# Nanobody variants against the ParE toxin

The target was the ParE toxin of the parDE type II toxin-antitoxin system from Pseudomonadota.

Target sequence: MSRKPAVLRQRAEQEIDEALAHWLDQGGPALAGRFIDALQQALEHLSAHPGSASPRWGHELGLPGLRAWPLTRFPYLIFFVERPGHLDVWRVLHQRRDLPQGLLDDEPNLPDTD

Starting nanobody, numbered sequentially along the chain: QVQLQESGGGLVQAGGSLRLSCAASGSTFLIRSMGWYRQAPGKQRELLASISSSGRTNYADSVKDRFTISRDNAKNTVYLQINSLKPEDTAVYYCNSEVYSSSGGLEDYWGQGTQVTVSS

This is the structural model for those sequences.
């Protein structure tokens, strides 16, 4: 198994920043740090085992290759596509707020859709 | 913990070019951006260029016509092409990475630097 670096798309970066601000406000640096730990552990796992993530959302939305992985203890999903050299991380979305409309509403920042 | 290793510095005549490289290793999954800075003796470290994980670039006005930053995602490596070098570009060039951290925010990691010396 190869370990691929993760590459965050602009929307994923923005969503991580927003989540950090939220958890910092809710519980200070310690809670925000645990969110980052959960995200780090998820990306490490996906780098080694991208096929373990659910293809359900890709099938339901007609976006071939898209997979989703939940964060431990936080209500977020990582949406990504495996590429030859990296994990292409499209979004990090709060499960209750943004699905599935958040996946489709920002075409300039969405992954390549050839 | 991220480790950064710069390479590609050296002595060059004015008008010449160099390509600097910075390879990132360690816990690299949450690198938000990488960038190049320089510091001449007696001066403050200055940002030259940065590139986000998504590929968005930013340049200092003083170098935007001569320097180009790029990245290779599969290698976790960024490059700085520095052209039309002038004696005033002489400095130590540092790679930086900005990383989402368990401390609950962003942390900066720095390389050891690579010397660029431009002779007149």
């Amino acid at each position: 198994m190869s370990r691929k670096p993760a590459v965050l798309r602009q929307r994923a970066e923005q969503e991580i920043d927003e989540a950090l601000a939220h958890w910092l406000d809710q519980g200070g640096p310690a809670l925000a740090g645990r969110f980052i730990d959960a995200l780090q552990q998820a990306l490490e796992h996906l780098s080694a085992h991208p096929g373990s993530a659910s293809p359900r959302w890709g099938h339901e939305l007609g976006l071939p290759g898209l997979r989703a992985w939940p964060l431990t203890r936080f209500p977020y999903l990582i949406f990504f596509v495996e590429r030859p050299g990296h994990l292409d991380v499209w979004r990090v979305l709060h499960q209750r707020r943004d699905l599935p409309q958040g996946l489709l509403d920002d075409e300039p920042n969405l992954p390549d859709t050839d | 913990q991220v480790q950064l290793q710069e390479s590609g510095g050296g002595l060059v005549q004015a008008g010449g070019s160099l390509r600097l490289s910075c390879a990132a290793s360690g816990s690299t999954f949450l690198i938000r951006s990488m960038g190049w800075y320089r510091q001449a003796p007696g001066k403050q470290r200055e940002l030259l260029a940065s590139i986000s994980s998504s590929g968005r670039t930013n340049y200092a006005d003083s170098v935007k016509d001569r320097f180009t930053i790029s990245r290779d995602n599969a290698k976790n490596t960024v490059y700085l092409q520095i052209n039309s070098l002038k004696p005033e570009d002489t400095a130590v060039y540092y790679c930086n990475s900005e990383v989402y951290s368990s401390s609950g925010g962003l942390e900066d990691y720095w390389g050891q630097g690579t010397q660029v010396t431009v002779s007149s």

All structures and binding changes reported here came from computational prediction, and none was measured.

## 1. Variant Y100Q

The Y100Q change in CDR3 gave a much lower predicted affinity than the starting design, which remained the template for further changes. The binder's Tyr100 had rested against the target's helical residues Ile16, Leu20 and Ile36 and formed a hydrogen bond with Asp17. The glutamine variant could not be placed reliably on the target. Glutamine can form hydrogen bonds but has no ring, so the loss of a broad nonpolar surface was the likely cause.

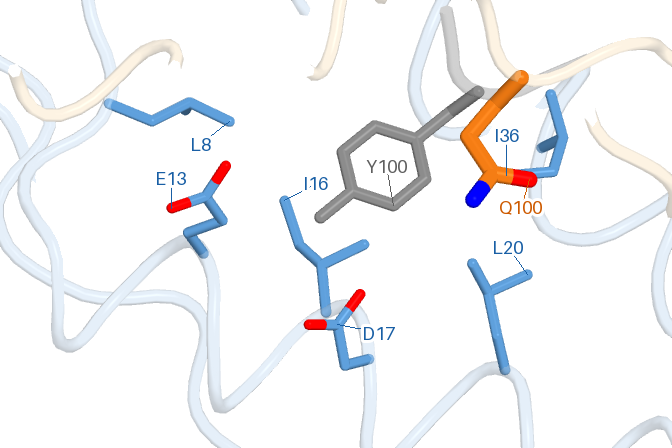
Y100Q near target Ile16, Asp17, Leu20 and Ile36, with the old side chain in gray, the new one in orange and target residues in blue. Each close-up shows one of several predicted models, with close polar atoms joined by dashes; the description keeps to bonds found in a majority of the models.

## 2. Variant S102N

S102N, also in CDR3, was predicted to be harmless but no improvement, and the template kept its serine. Both Ser102 and Asn102 formed a hydrogen bond with the target's Asp37. The longer asparagine also lay against that residue and Gly33 in the same helix, without apparent benefit. Either small polar side chain seemed an adequate partner for the carboxylate.

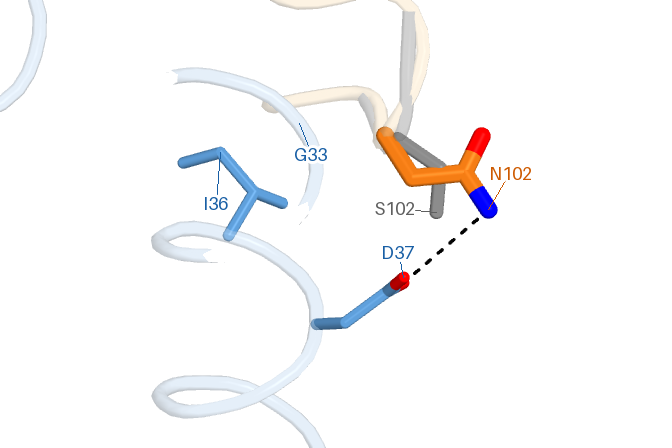
S102N beside target Gly33, Ile36 and Asp37.

## 3. Variant Y100W

Y100W came out ahead in the prediction and became the template. Tryptophan retained the tyrosine's contacts with target Ile16 and Ile36 and its hydrogen bond to Asp17, while exchanging Leu20 for Leu8 and Glu13. The larger indole probably covered this mostly nonpolar patch better while still offering a hydrogen bond donor.

Elsewhere in the binder, Ser52 and Ser54 gained hydrogen bonds to Glu13, Leu30 moved from Leu43 to Ile36, and framework Ala74 lost contact with Gly85. These adjustments may also have contributed.

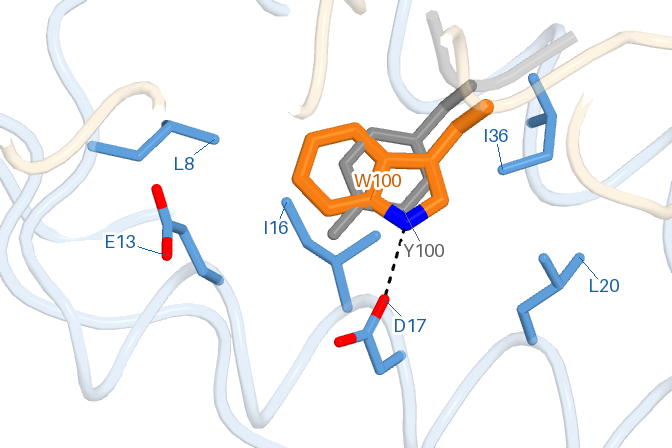
Y100W among target Leu8, Glu13, Ile16, Asp17, Leu20 and Ile36.

## 4. Variant F29I

Predicted affinity was higher with F29I in CDR1, and the change was carried forward alongside Trp100. Phe29 had contacted the target's Leu43, Glu44 and Ser47. Ile29 kept Leu43 and Glu44 but not Ser47, and the binder's neighboring Leu30 lost its contact with Ile36. These losses did not explain the gain, although a compact aliphatic side chain may have fitted the helix surface more easily than a ring.

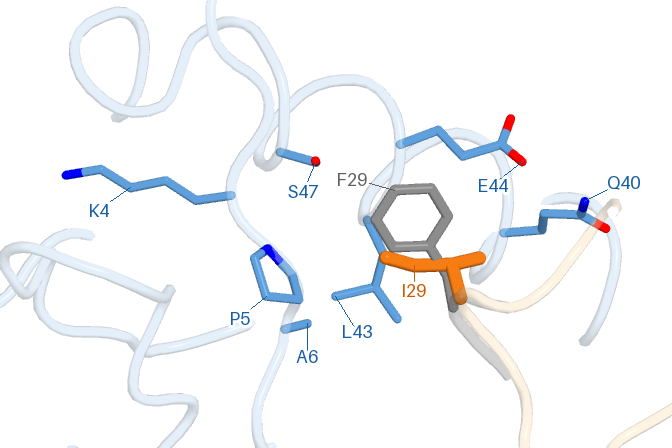
F29I with nearby target residues, including Gln40, Leu43, Glu44 and Ser47.

## 5. Variant S103R

With S103R in CDR3, predicted affinity was essentially unchanged, and the template was retained. The binder's Ser103 only grazed the target's Pro29, and arginine did the same. The added charge found no partner on the target, and the long, flexible side chain was presumably accommodated at the edge of the interface.

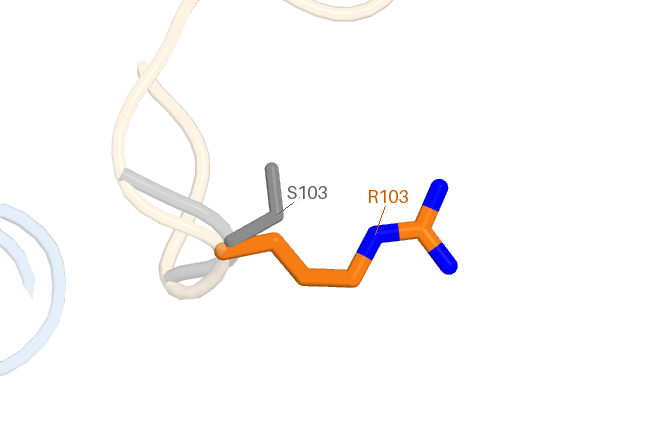
S103R, with no target residue close enough to be drawn.

## 6. Variant G104D

The CDR3 change G104D was predicted to be harmful and was not kept. Gly104 had lain just within reach of the target's Leu20, Leu24, Pro29, Ala32 and Gly33, whereas aspartate remained near only Leu24. The binder's Trp100 exchanged Ile36 for Leu20, and Ser52 lost its hydrogen bond to Glu13. New contacts from Arg32 to Asp17 and from Ser102 to Pro29 did not compensate. Adding a side chain may have disturbed a loop that depended on glycine's small size or backbone freedom.

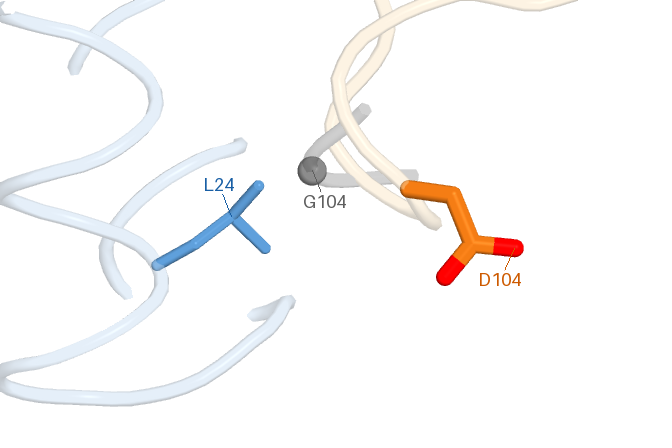
G104D near target Leu24, with the old binder laid onto the new pose.

## 7. Variant S53M

S53M in CDR2 came out behind the template in the prediction and was discarded. Ser53 had sat against the target's strand residue Leu8 and formed a hydrogen bond with its backbone, while its own backbone bonded to Glu13. Methionine made neither bond and only brushed Ala6, Val7, Leu8 and Glu13. It lacks a hydroxyl, and its length probably prevented a close approach to the strand.

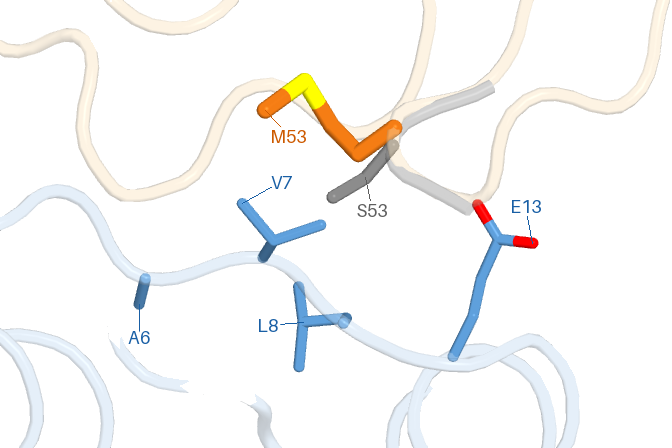
S53M beside target Ala6, Val7, Leu8 and Glu13.

## 8. Variant S54G

The adjacent CDR2 change, S54G, was neutral in the prediction and left the template as it was. Ser54 had contacted the target's Arg9 and Gln10 and bonded to Glu13 through both its backbone and its side chain. Glycine stayed only loosely near Val7, Leu8 and Glu13. The absence of a penalty suggested that the serine's interactions contributed little overall, or that glycine's flexibility offset their loss.

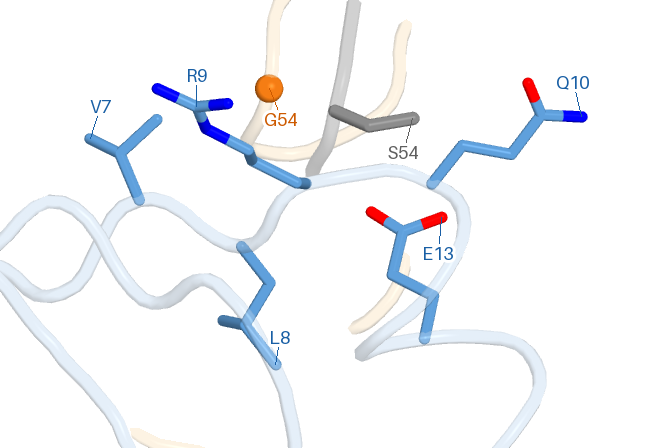
S54G alongside the target segment from Val7 to Gln10, together with Glu13.

## 9. Variant G104V

Predicted affinity was far lower with G104V, so the glycine in CDR3 was retained. Like aspartate, valine remained near only Leu24 of the target residues around Gly104. The binder's Ser52 and Ser54 lost hydrogen bonds to Glu13, and Ile29 lost Glu44, although Arg32, Trp100 and Ser102 gained contacts with Asp17, Leu20 and Ala32, respectively. A nonpolar side chain thus offered no remedy in this largely nonpolar neighborhood. Branching next to the backbone may have made valine especially restrictive for the loop.

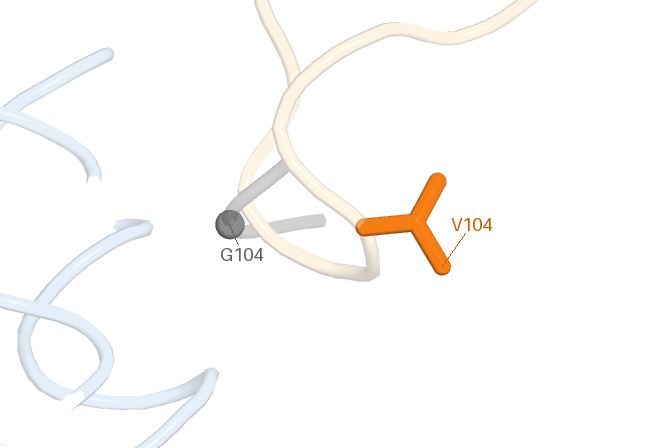
G104V, with the old binder laid onto the new pose and no target residue close enough to be drawn.

## 10. Variant S103Y

S103Y was predicted to be very harmful and was not adopted. The binder's Ser103 had made only marginal contact with the target's Pro29, and tyrosine made no consistent contact at all. So small a loss did not account for the result. Because arginine had been tolerated here, size alone was also an unlikely cause, though a rigid ring may have been harder for CDR3 to accommodate.

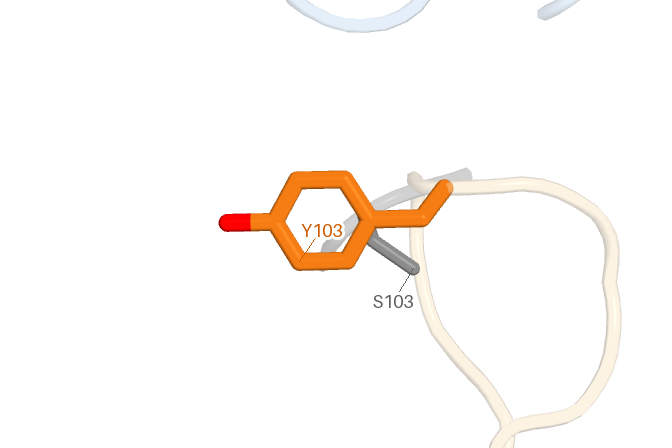
S103Y, with the old binder laid onto the new pose and no target residue near enough to be shown.

## 11. Variant W100Y

The reversion W100Y, now made in the presence of Ile29, came out behind in the prediction, and Trp100 stayed. Tyrosine preserved the hydrogen bond to the target's Asp17 and the contacts with Ile16 and Ile36. It regained Leu20 but gave up Leu8 and Glu13. This agreed with variant 3 and suggested that the indole's wider reach was useful in this template.

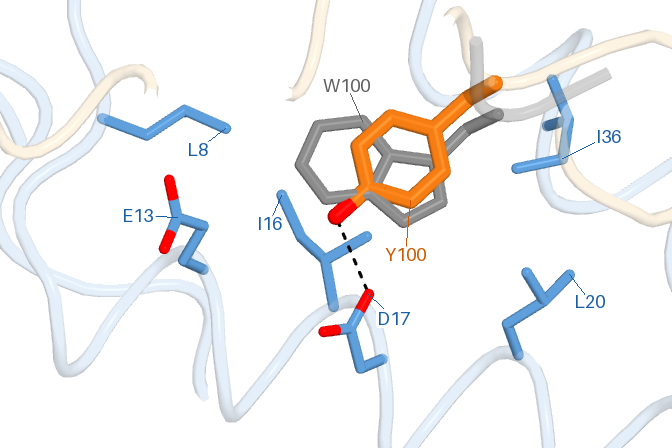
W100Y among target Leu8, Glu13, Ile16, Asp17, Leu20 and Ile36.

## 12. Variant L30V

L30V in CDR1 gave a lower predicted affinity and was set aside. Leu30 had contacted Leu39 and Gln40 on a target helix, but valine reached only Gln40. The binder's neighboring Ile29 also lost contact with Glu44. Valine is nonpolar like leucine but one carbon shorter, which probably left it unable to make the hydrophobic contact with Leu39.

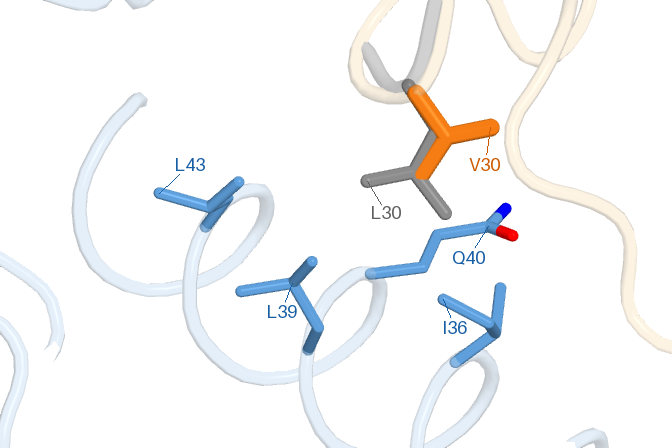
L30V facing target Ile36, Leu39, Gln40 and Leu43.

## 13. Variant G104Q

G104Q fell behind the template in the prediction and was dropped. Of the glycine's target neighbors, glutamine stayed near only Leu24. As with aspartate, the binder's Trp100 exchanged Ile36 for Leu20, Arg32 gained contact with Asp17, and Ser102 met Pro29. Ser54 lost its Gln10 contact and a hydrogen bond to Glu13. Charged, nonpolar and neutral polar replacements had all been unfavorable, which pointed to a need for glycine itself.

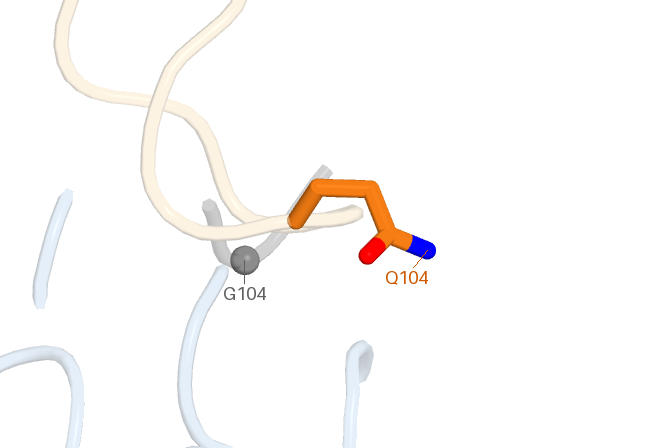
G104Q, with the old binder laid onto the new pose and no target residue within drawing distance.

## 14. Variant S54D

S54D in CDR2 was predicted to be helpful and joined Ile29 and Trp100 in the template. Ser54 had contacted the target's Arg9 and Gln10 and bonded to Glu13. Aspartate instead lay against Leu8 and Arg9 and formed a hydrogen bond with the backbone of Gln10. Its carboxylate was a plausible acceptor for a backbone NH in this loop-to-helix region.

The binder's Ser52 also lost its bond to Glu13, but Arg32 gained a salt bridge to that residue, and framework Asn73 reached Pro5. Since glycine had brought no gain, the benefit probably came from these new interactions rather than from removal of the serine.

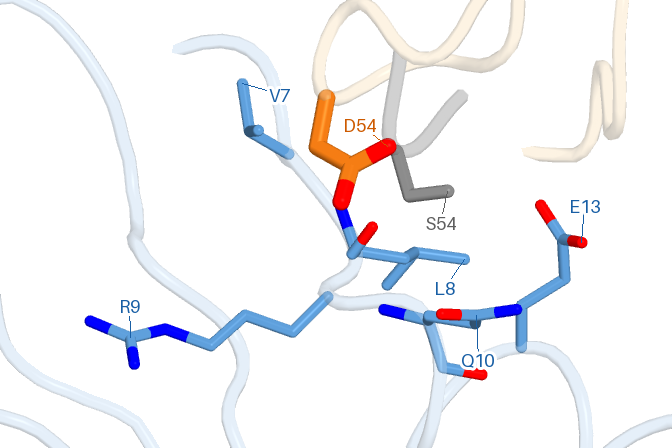
S54D beside target Leu8, Arg9, Gln10 and Glu13.

## 15. Variant W100R

Predicted affinity was much lower with W100R, and the template kept its tryptophan. Arginine formed a salt bridge with the target's Asp17 and contacted Leu20, but lost the indole's contacts with Leu8, Glu13, Ile16 and Ile36.

The binder also settled in a different position. Its Leu30 left Leu39 and Gln40 for Ile36, and Ile29 lost Glu44, while Ser27 and Ser53 gained hydrogen bonds to Gln40 and Glu13, respectively. As with glutamine, polar chemistry apparently could not replace an aromatic ring at this site.

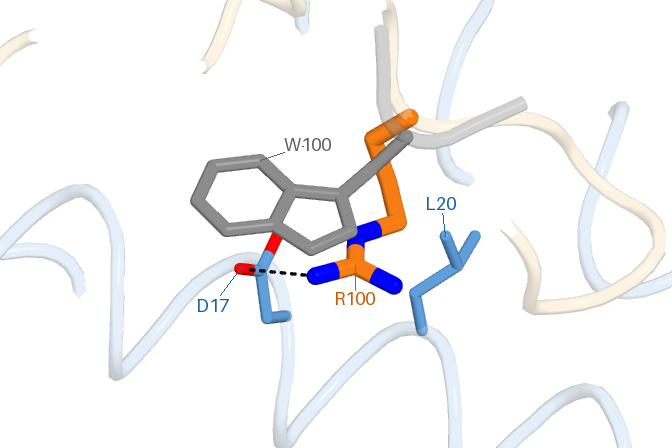
W100R near target Asp17 and Leu20.

## 16. Variant W100Y

Made in the template containing Asp54, W100Y left predicted affinity about level, and Trp100 was retained. Tyrosine again exchanged the target's Leu8 and Glu13 for Leu20 while keeping Ile16, Ile36 and the hydrogen bond to Asp17. This time the binder's Ile29 gained contacts with Pro5 and Ala6, and Asn73 lost Pro5. The new contacts or Asp54 may have cushioned the reversion, so tryptophan's advantage appeared to depend on the surrounding sequence.

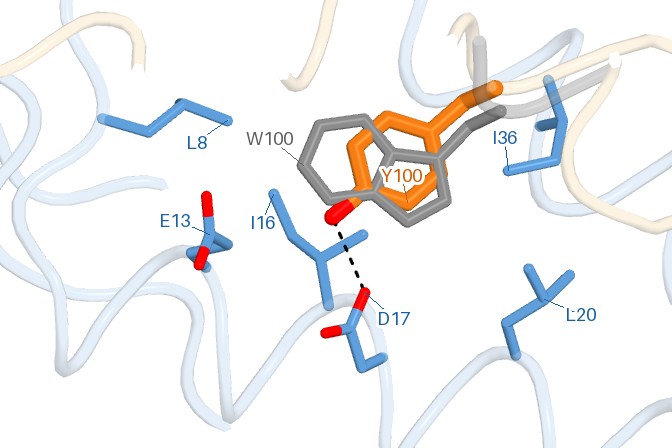
W100Y with target Leu8, Glu13, Ile16, Asp17, Leu20 and Ile36.

## Final design and target preferences

The best design was variant 14, which combined F29I, S54D and Y100W. Its predicted affinity was much higher than that of the starting nanobody, and its interface was modelled with confidence.

Final sequence: QVQLQESGGGLVQAGGSLRLSCAASGSTILIRSMGWYRQAPGKQRELLASISSDGRTNYADSVKDRFTISRDNAKNTVYLQINSLKPEDTAVYYCNSEVWSSSGGLEDYWGQGTQVTVSS

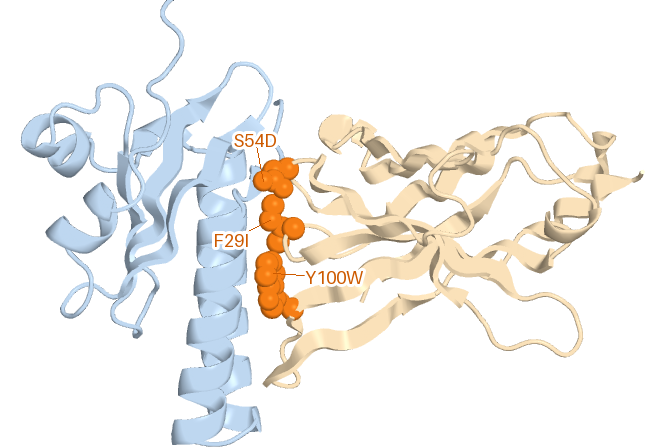
The whole final complex, with the target in pale blue, the binder in pale orange and the side chains changed from the start as orange spheres.

The predictions favored an aromatic hydrogen bond donor at binder position 100, covering the target's Ile16 and Ile36 while bonding to Asp17. Tryptophan was the most dependable choice, and tyrosine matched it once Asp54 was present. In CDR1, they favored aliphatic side chains along the target helix, with isoleucine at 29 against Gln40, Leu43 and Glu44, and leucine at 30 to reach Leu39.

In CDR2, the predictions favored short polar side chains that bonded to the target backbone, namely Ser53 at Leu8 and Asp54 at Gln10. Serine or asparagine at binder position 102 suited the target's Asp37. The binder's Arg32 formed modelled salt bridges with Glu13 and Asp17, and Arg56 with Glu13, although neither arginine was varied.

The predictions disfavored glutamine or arginine at 100, methionine at 53 and the shorter valine at 30. They also argued against tyrosine at 103 and for keeping glycine at 104, even though these CDR3 positions made little direct contact with the target.